Scientist: The target is a STAS/SEC14 domain-containing protein from Hymenobacteraceae.

Target sequence: MQNKTLVVEPHITIGFNSLNHIIYVDWTGDQTKESVQDGCEKMLDLLKQYHCTKVLNDNTNVTSIWLEAAWWVAVDWFPRMYEAGCRLFAWVESPHQLGKLSIEETLKFEITGVIALTFQNKQLAEEWLLKYDPEMK

Starting minibinder: LREYEARVEVDDESTPTDARVRVTAPDGTSKLYGLPVFMRPDAETGRYVAVVRAPDDTVVVWMSEADFDALVRAHLRLN

Predicted starting complex, target first:
């Protein structure tokens, strides 16, 4: 296992696995406008740095999220992720109602270019990401 | 909203900036939509559910795993 921890903050941990070329993102706790935007910008920077096309975004430990986050994520951030090379985005659902609602709100917007799916657990999300190789055309 | 099982194929004239899917209903009628704006697997049926949009239409479609896999691969090929 070649997981490298890249970011450790109270609200987010970001790692990279060099064997499968996936960025792993684990959010924790209550998320505000500042924490969502900060974590998303760090994820984008690391995706560019590591030339990744795959993200596993895990909301399992999210307890609440900024209500307008869905609009900003879909309209502002996801287009920049696509331009940076992201192609597959696996979204593990939060068991908490507010976190779960935020994912659904984000996915109601048109997210062009990035294929995003929600999953009930991390294992299913990872299995899906491993089925494809966006680099092989 | 309308909701049904369908055949889904990436349209042959898709480009990276204008990718479209053809959705064919059980009665044989078909229409072009943009790429799905929401997709998830359904564990009970083994199908994939997606929301697709056109300027005048939004529908919920259930597709086979084979159609979904082909859609993902075609989308990645375009990008």
């Amino acid at each position: 296992m070649q997981n490298k921890t890249l970011v450790v903050e109270p609200h987010i941990t970001i790692g990279f696995n060099s064997l499968n070329h996936i960025i792993y993102v684990d959010w924790t706790g209550d998320q505000t406008k500042e924490s969502v935007q900060d974590g998303c910008e760090k994820m984008l920077d690391l995706l560019k740095q590591y030339h990744c096309t795959k993200v596993l975004n895990d909301n399992t430990n999210v307890t609440s999220i900024w209500l307008e986050a869905a609009w900003w994520v879909a309209v502002d951030w996801f287009p920049r992720m696509y331009e940076a090379g992201c192609r597959l985005f696996a979204w593990v659902e939060s068991p908490h109602q507010l976190g779960k609602l935020s994912i659904e709100e984000t996915l109601k917007f048109e997210i062009t270019g990035v294929i995003a799916l929600t999953f009930q657990n991390k294992q299913l999300a990872e299995e899906w990401l491993l089925k494809y190789d966006p680099e092989m055309k | 909203l309308r909701e049904y099982e369908a055949r889904v194929e990436v349209d042959d004239e898709s480009t990276p900036t204008d990718a479209r899917v053809r959705v064919t209903a059980p009665d044989g009628t078909s229409k072009l939509y943009g790429l799905p704006v929401f997709m998830r697997p359904d564990a009970e049926t083994g199908r994939y559910v997606a929301v697709v949009r056109a300027p005048d239409d939004t529908v919920v479609v259930w597709m086979s795993e084979a159609d979904f896999d082909a859609l993902v691969r075609a989308h990645l090929r375009l990008n």

Colleague: Every structure and every effect of a substitution here is inferred by computation, not measured.

Scientist: Would V37L+F38L in the binder help or hurt the interaction?

Colleague: Neither, really, by prediction. Loop residue 37 trades the target's Glu110 for Ile111, Thr112 and a backbone hydrogen bond with Ala116. Strand residue 38, previously without a steady partner, meets the target's Thr106, Leu107, Ala116 and Thr118. Binder Met39 loses target Leu117, perhaps offsetting this. The starting design remains the parent.

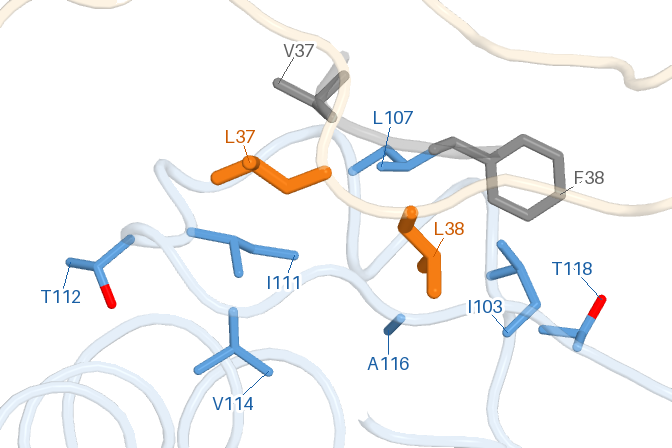
V37L+F38L near target Leu107, Ile111 and Ala116, with old side chains gray, new ones orange and the target blue. Only one of the repeated predictions is pictured each time, with dashes for its possible hydrogen bonds; only those that persist from model to model count as bonds in the text.

Scientist: Tell me whether V37R+L76D affects binding.

Colleague: It seems to: predicted binding weakens sharply, and the binder cannot be reliably placed. The parent's Val37 touches target Glu110, while its helix residue Leu76 nestles among target Arg87, Ile115, Tyr132 and Pro134. Burying aspartate there is probably costly, though arginine may contribute.

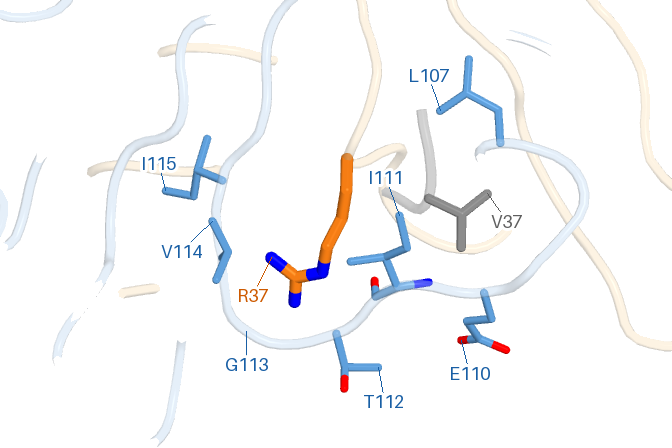
V37R beside target Glu110, Ile111 and Thr112.

Scientist: Does Y48R+L76K undermine what the parent already does well?

Colleague: Yes, severely, in the prediction, and no dependable bound arrangement remains. The parent's strand residue Tyr48 only grazes target Leu117 and Lys131. That makes a charge at the more enclosed position 76 the likelier cause, but the two aren't separated.

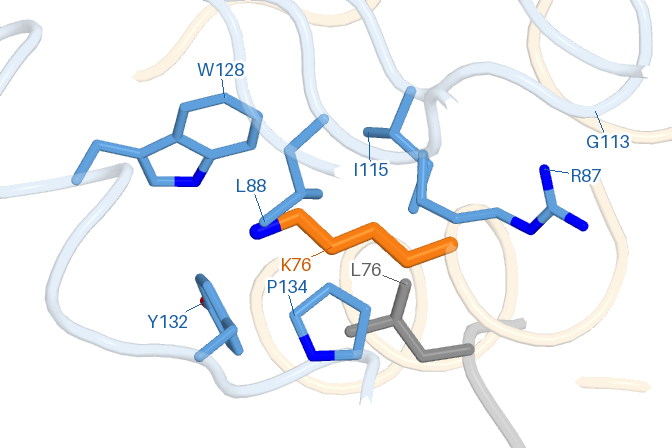
L76K overlaid on the parent's pose, near target Arg87, Ile115 and Tyr132.

Scientist: I'm thinking about D69G. Worth it?

Colleague: Probably not; binding is predicted to fall steeply. The binder's Asp69 hydrogen-bonds to target Tyr132. Glycine cannot supply that bond and tends to loosen helices, either of which could explain why the mutant finds no clear placement.

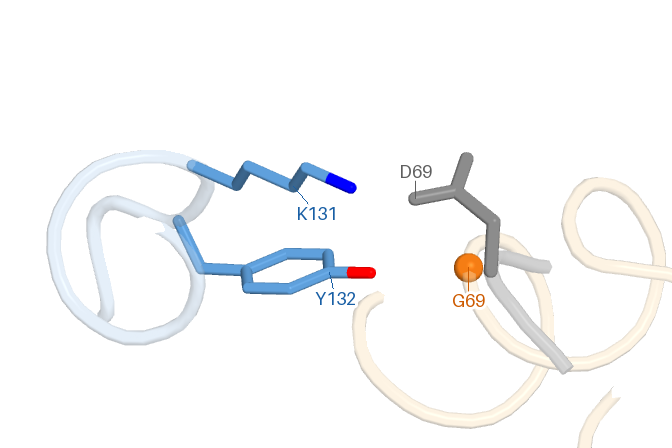
D69G beside target Lys131 and Tyr132.

Scientist: Would you classify V37L+F68G as affinity-enhancing, affinity-reducing or neutral?

Colleague: Strongly affinity-reducing, as modelled, with no trustworthy contacts to read. Glycine removes the binder's Phe68 ring, which rests on target Leu117. Leu37 is tolerated alongside F38L, so suspicion falls mainly on that missing hydrophobic bulk in the helix.

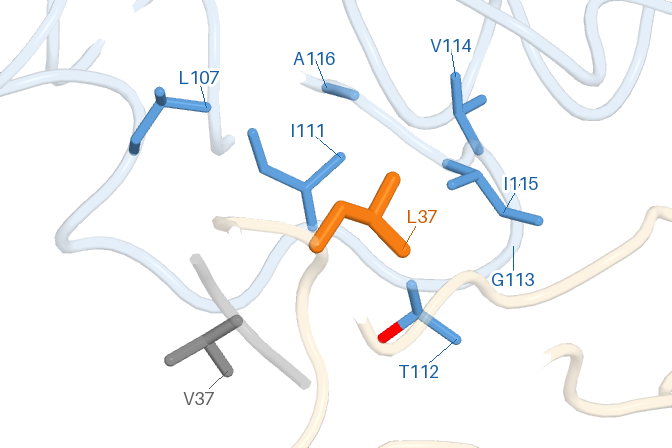
V37L overlaid on the parent's pose, near target Ile111, Thr112 and Ala116.

Scientist: Would R53E+D69Y help or hurt?

Colleague: Hurt badly, the prediction says, leaving the complex uncertain. The binder's strand residue Arg53 only brushes target Lys108. Replacing Asp69 with a bulky ring plausibly disrupts the bond to target Tyr132, though reversing the charge at 53 may matter too.

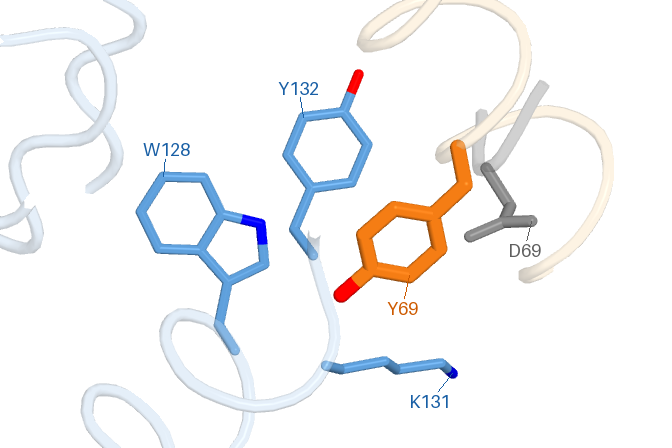
D69Y near target Trp128, Lys131 and Tyr132.

Scientist: Tell me whether R53M+R73K affects binding.

Colleague: It seems to: computed binding weakens. The binder's Arg73 lies against target Tyr132. Lysine keeps the charge but lacks the flat guanidinium group that suits aromatic rings, while methionine removes the charge at 53. Without a reliable mutant structure, either could be responsible.

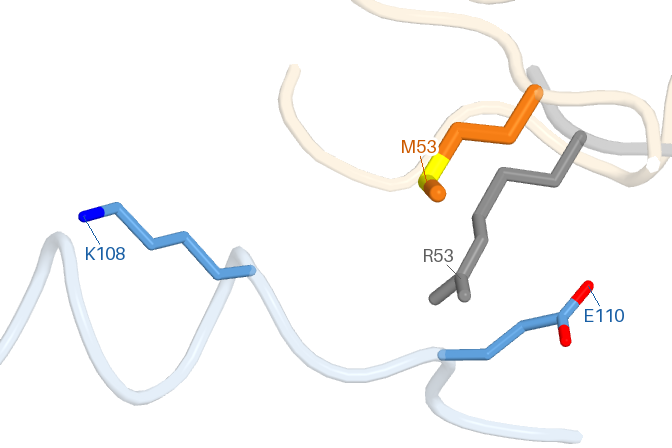
R53M near target Lys108 and Glu110.

Scientist: Does V72Y undermine the parent?

Colleague: Yes, it is predicted to do so heavily, and no convincing fit emerges. Val72 on the binder's helix sits against target Ile115 and Tyr132. Tyrosine is probably too large for that space.

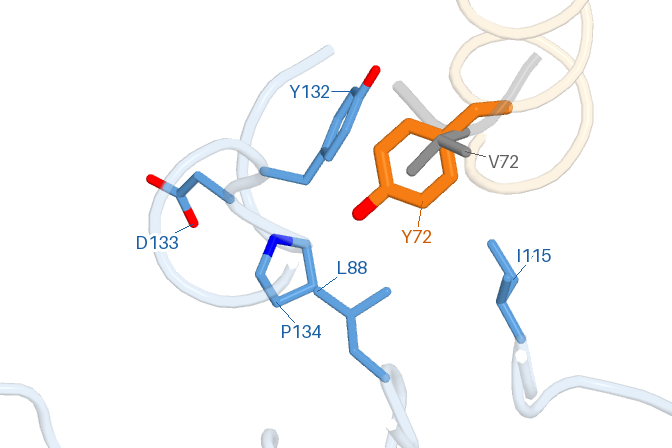
V72Y beside target Ile115 and Tyr132.

Scientist: What about L76Q? Worth it?

Colleague: Probably not; binding is expected to fall, and the binder's placement becomes doubtful. This isolates position 76. Even an uncharged polar side chain apparently serves less well than leucine against the target's Ile115, Tyr132 and Pro134.

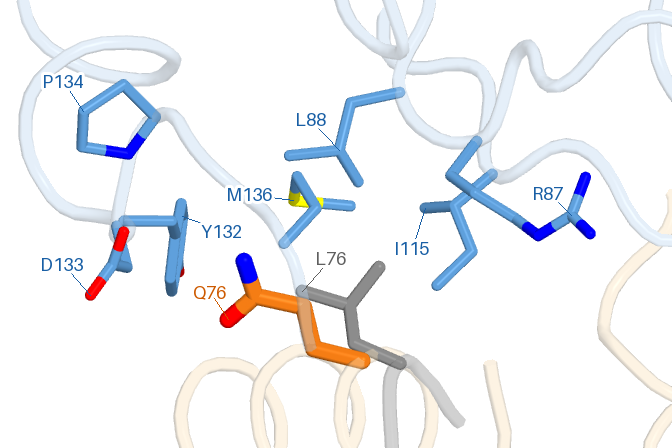
L76Q among target Arg87, Ile115, Tyr132 and Pro134.

Scientist: How would you classify P36N+V37H?

Colleague: Strongly affinity-enhancing, by prediction. In the binder's loop, Pro36 has no steady partner, whereas Asn36 hydrogen-bonds to the target backbone at Phe109 and Ile111 and touches Glu110. Where Val37 meets only Glu110, His37 lies along target residues Ile111 through Ile115. Its backbone pairs with Ile111 and Ala116, and its side chain bonds to the backbone of Gly113 and Val114.

Binder Pro16 and Thr17 also reach target Tyr82, and Pro16 bonds to Gly113, although binder Met39 loses target Leu117. Satisfying the target loop's exposed backbone probably drives the gain. Both substitutions carry forward as the new parent.

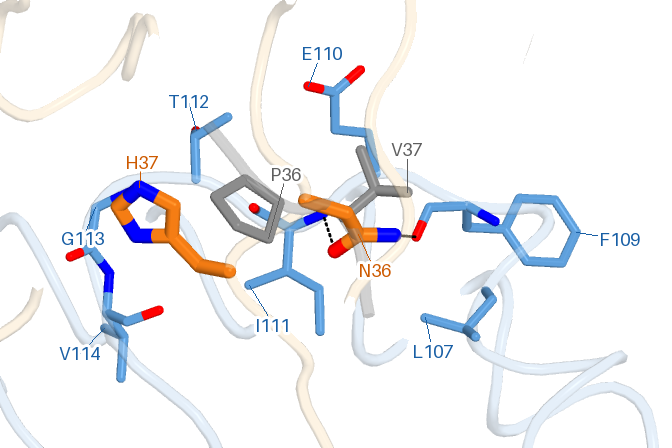
P36N+V37H along target Phe109 through Val114, with the old binder overlaid on the new pose.

Scientist: Would N36H+L76I help or hurt?

Colleague: Hurt greatly, as modelled. His36 keeps the hydrogen bond to target Phe109 but loses the one to Ile111. Ile76 retains target Tyr132 and Pro134 but misses Arg87. Binder Pro16 also disengages, and a new salt bridge from binder Arg40 to target Glu93 doesn't compensate. Shape seems to matter at one or both positions.

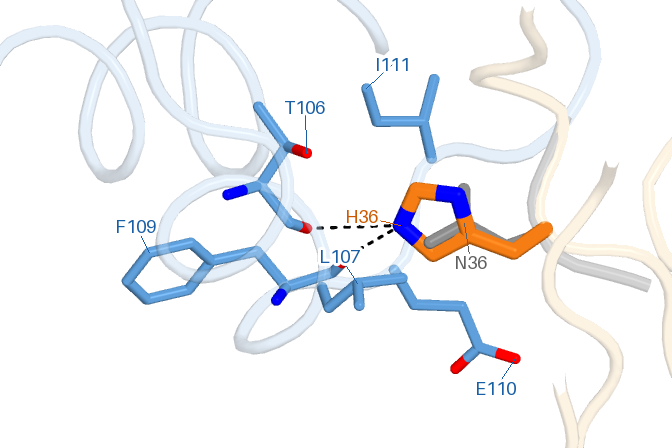
N36H beside target Phe109, Glu110 and Ile111.

Scientist: Tell me whether D69G+L76S affects binding.

Colleague: It seems to: predicted binding drops sharply, with no credible complex. Binder Asp69 and Leu76 both engage target Tyr132, and these small replacements presumably surrender the hydrogen bond and the packing. The new loop apparently cannot make up for a weakened helix.

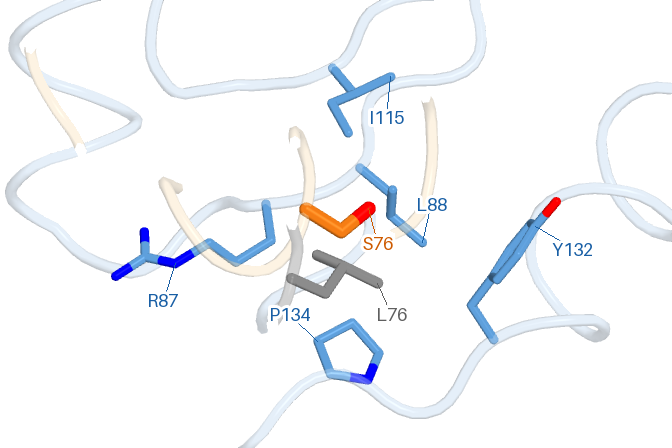
L76S overlaid on the parent's pose, near target Arg87, Tyr132 and Pro134.

Scientist: Does R40F+R53N undermine the parent?

Colleague: Yes, the predicted loss is large. Phe40 settles on target Thr118, which Arg40 only skims. But in this parent, Arg53 hydrogen-bonds to the backbone of target Leu107, and the shorter asparagine merely grazes Glu110. Binder Pro16 and His37 also lose their bonds to target Gly113. Arginine's reach may help seat the binder, though neither substitution is isolated.

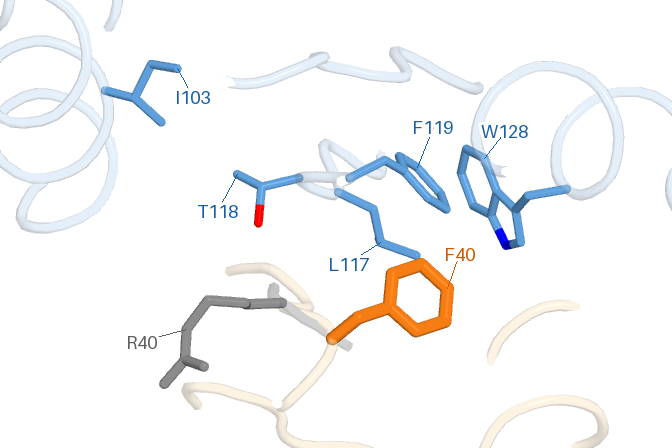
R40F near target Ile103, Leu117 and Thr118.

Scientist: I'm thinking about P41Y. Worth it?

Colleague: Probably, yes. A gain in binding is predicted. On the binder's strand, Tyr41 keeps proline's contacts with target Leu117 and Phe119, reaches Leu124 and adds a backbone hydrogen bond with Thr118. Unlike proline, it has a backbone NH to donate, which likely improves strand pairing. Binder Arg73 loses its bond to target Lys131, and binder Asn79 leaves target Tyr82, but this mutant becomes the parent.

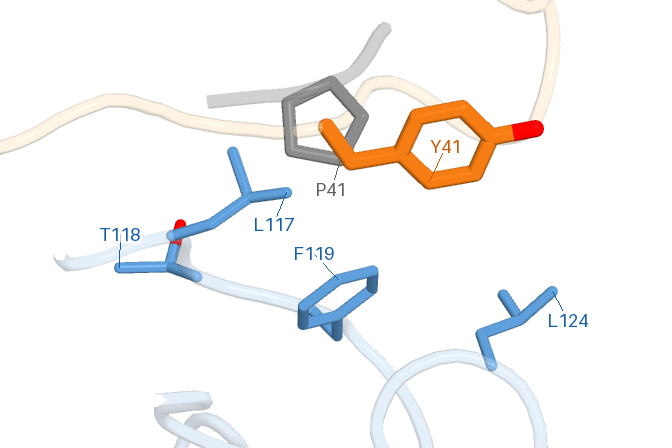
P41Y beside target Leu117, Thr118, Phe119 and Leu124.

Scientist: How would you classify H37V?

Colleague: Affinity-reducing, as computed. Valine shifts toward target Phe78 and Phe109, still touching Ile111 but giving up Thr112 through Ala116. Binder Asn36 also loses its bond to target Ile111. This reversal shows histidine contributing in its own right, probably because its ring can both pack and hydrogen-bond.

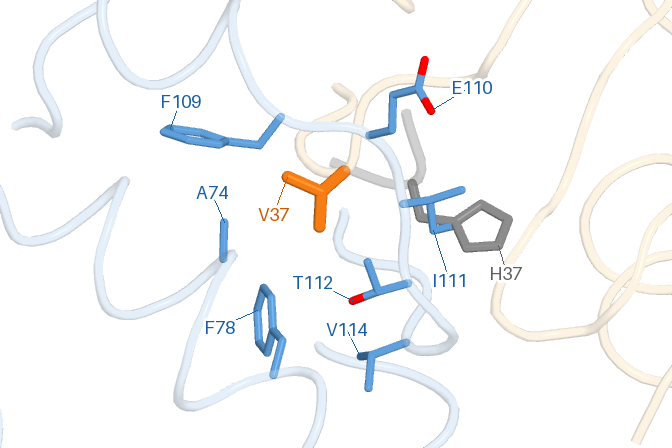
H37V near target Phe78, Phe109 and Ile111.

Scientist: Would L1F+F38E help or hurt?

Colleague: Hurt, according to the prediction. At the binder's tip, Phe1 adds target Ile103 to the existing Leu107 contact. But this parent's Phe38 sits among target Trp91, Thr106, Phe109, Ile111, Ala116 and Thr118, and glutamate keeps only Ile111. Binder His75 also loses target Gly113. A charge in that largely hydrophobic pocket is the likelier cause.

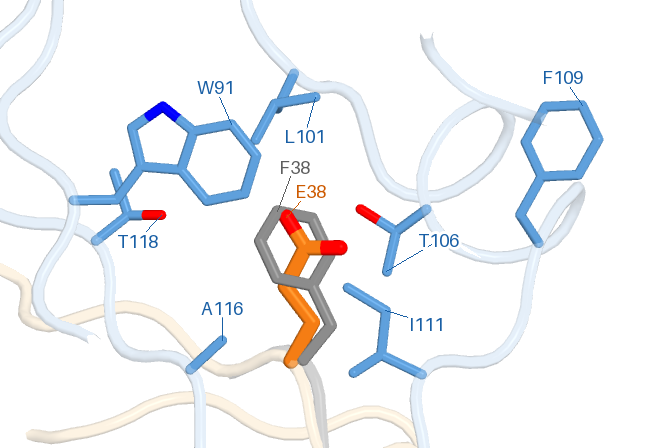
F38E among target Trp91, Phe109, Ile111 and Ala116.

Scientist: Does H75N undermine the parent?

Colleague: No, it is predicted to keep pace. Asn75 on the helix still touches target Ile115 but loses histidine's packing and hydrogen bond at Gly113. Binder His37 gains a bond to the backbone of target Val114, perhaps compensating. The parent keeps His75.

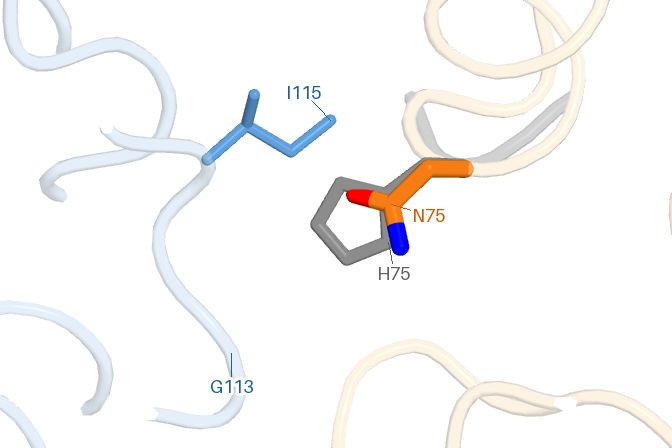
H75N beside target Gly113 and Ile115.

Scientist: Which design comes out best overall?

Colleague: The one carrying P36N+V37H+P41Y, with a confidently modelled interface and far better predicted binding than the start.

Its sequence: LREYEARVEVDDESTPTDARVRVTAPDGTSKLYGLNHFMRYDAETGRYVAVVRAPDDTVVVWMSEADFDALVRAHLRLN

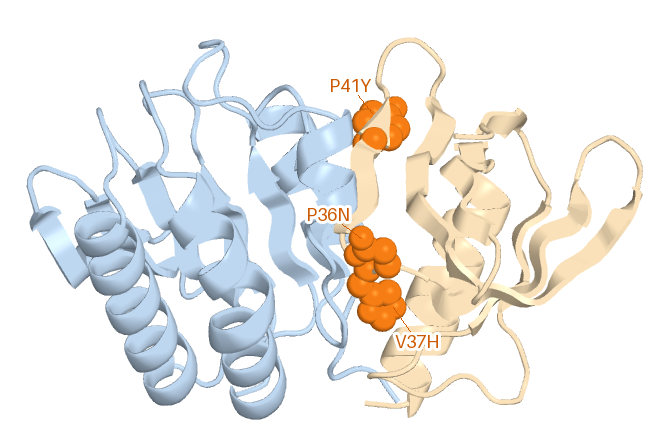
The whole complex, target pale blue and binder pale orange, with P36N+V37H+P41Y as orange spheres.

Scientist: So what does this target want from a binder?

Colleague: The predictions favor a loop that hydrogen-bonds to the target backbone between Phe109 and Ala116, using Asn36 and His37. On the adjoining binder strand, they favor aromatics: Phe38 in the pocket by target Trp91, and Tyr41 against target Leu117, Phe119 and Leu124. Binder Arg53, which forms a salt bridge with target Glu110 in the final complex, also looks worth keeping.

On the binder's helix, they favor Asp69 for its hydrogen bond to target Tyr132, with compact Val72 and hydrophobic Leu76 alongside, and probably Phe68 and Arg73. Position 75 tolerates asparagine. They argue against glycine at 68 or 69, tyrosine at 69 or 72, polar or charged residues at 76, and glutamate at 38, although several of those warnings rest on paired substitutions.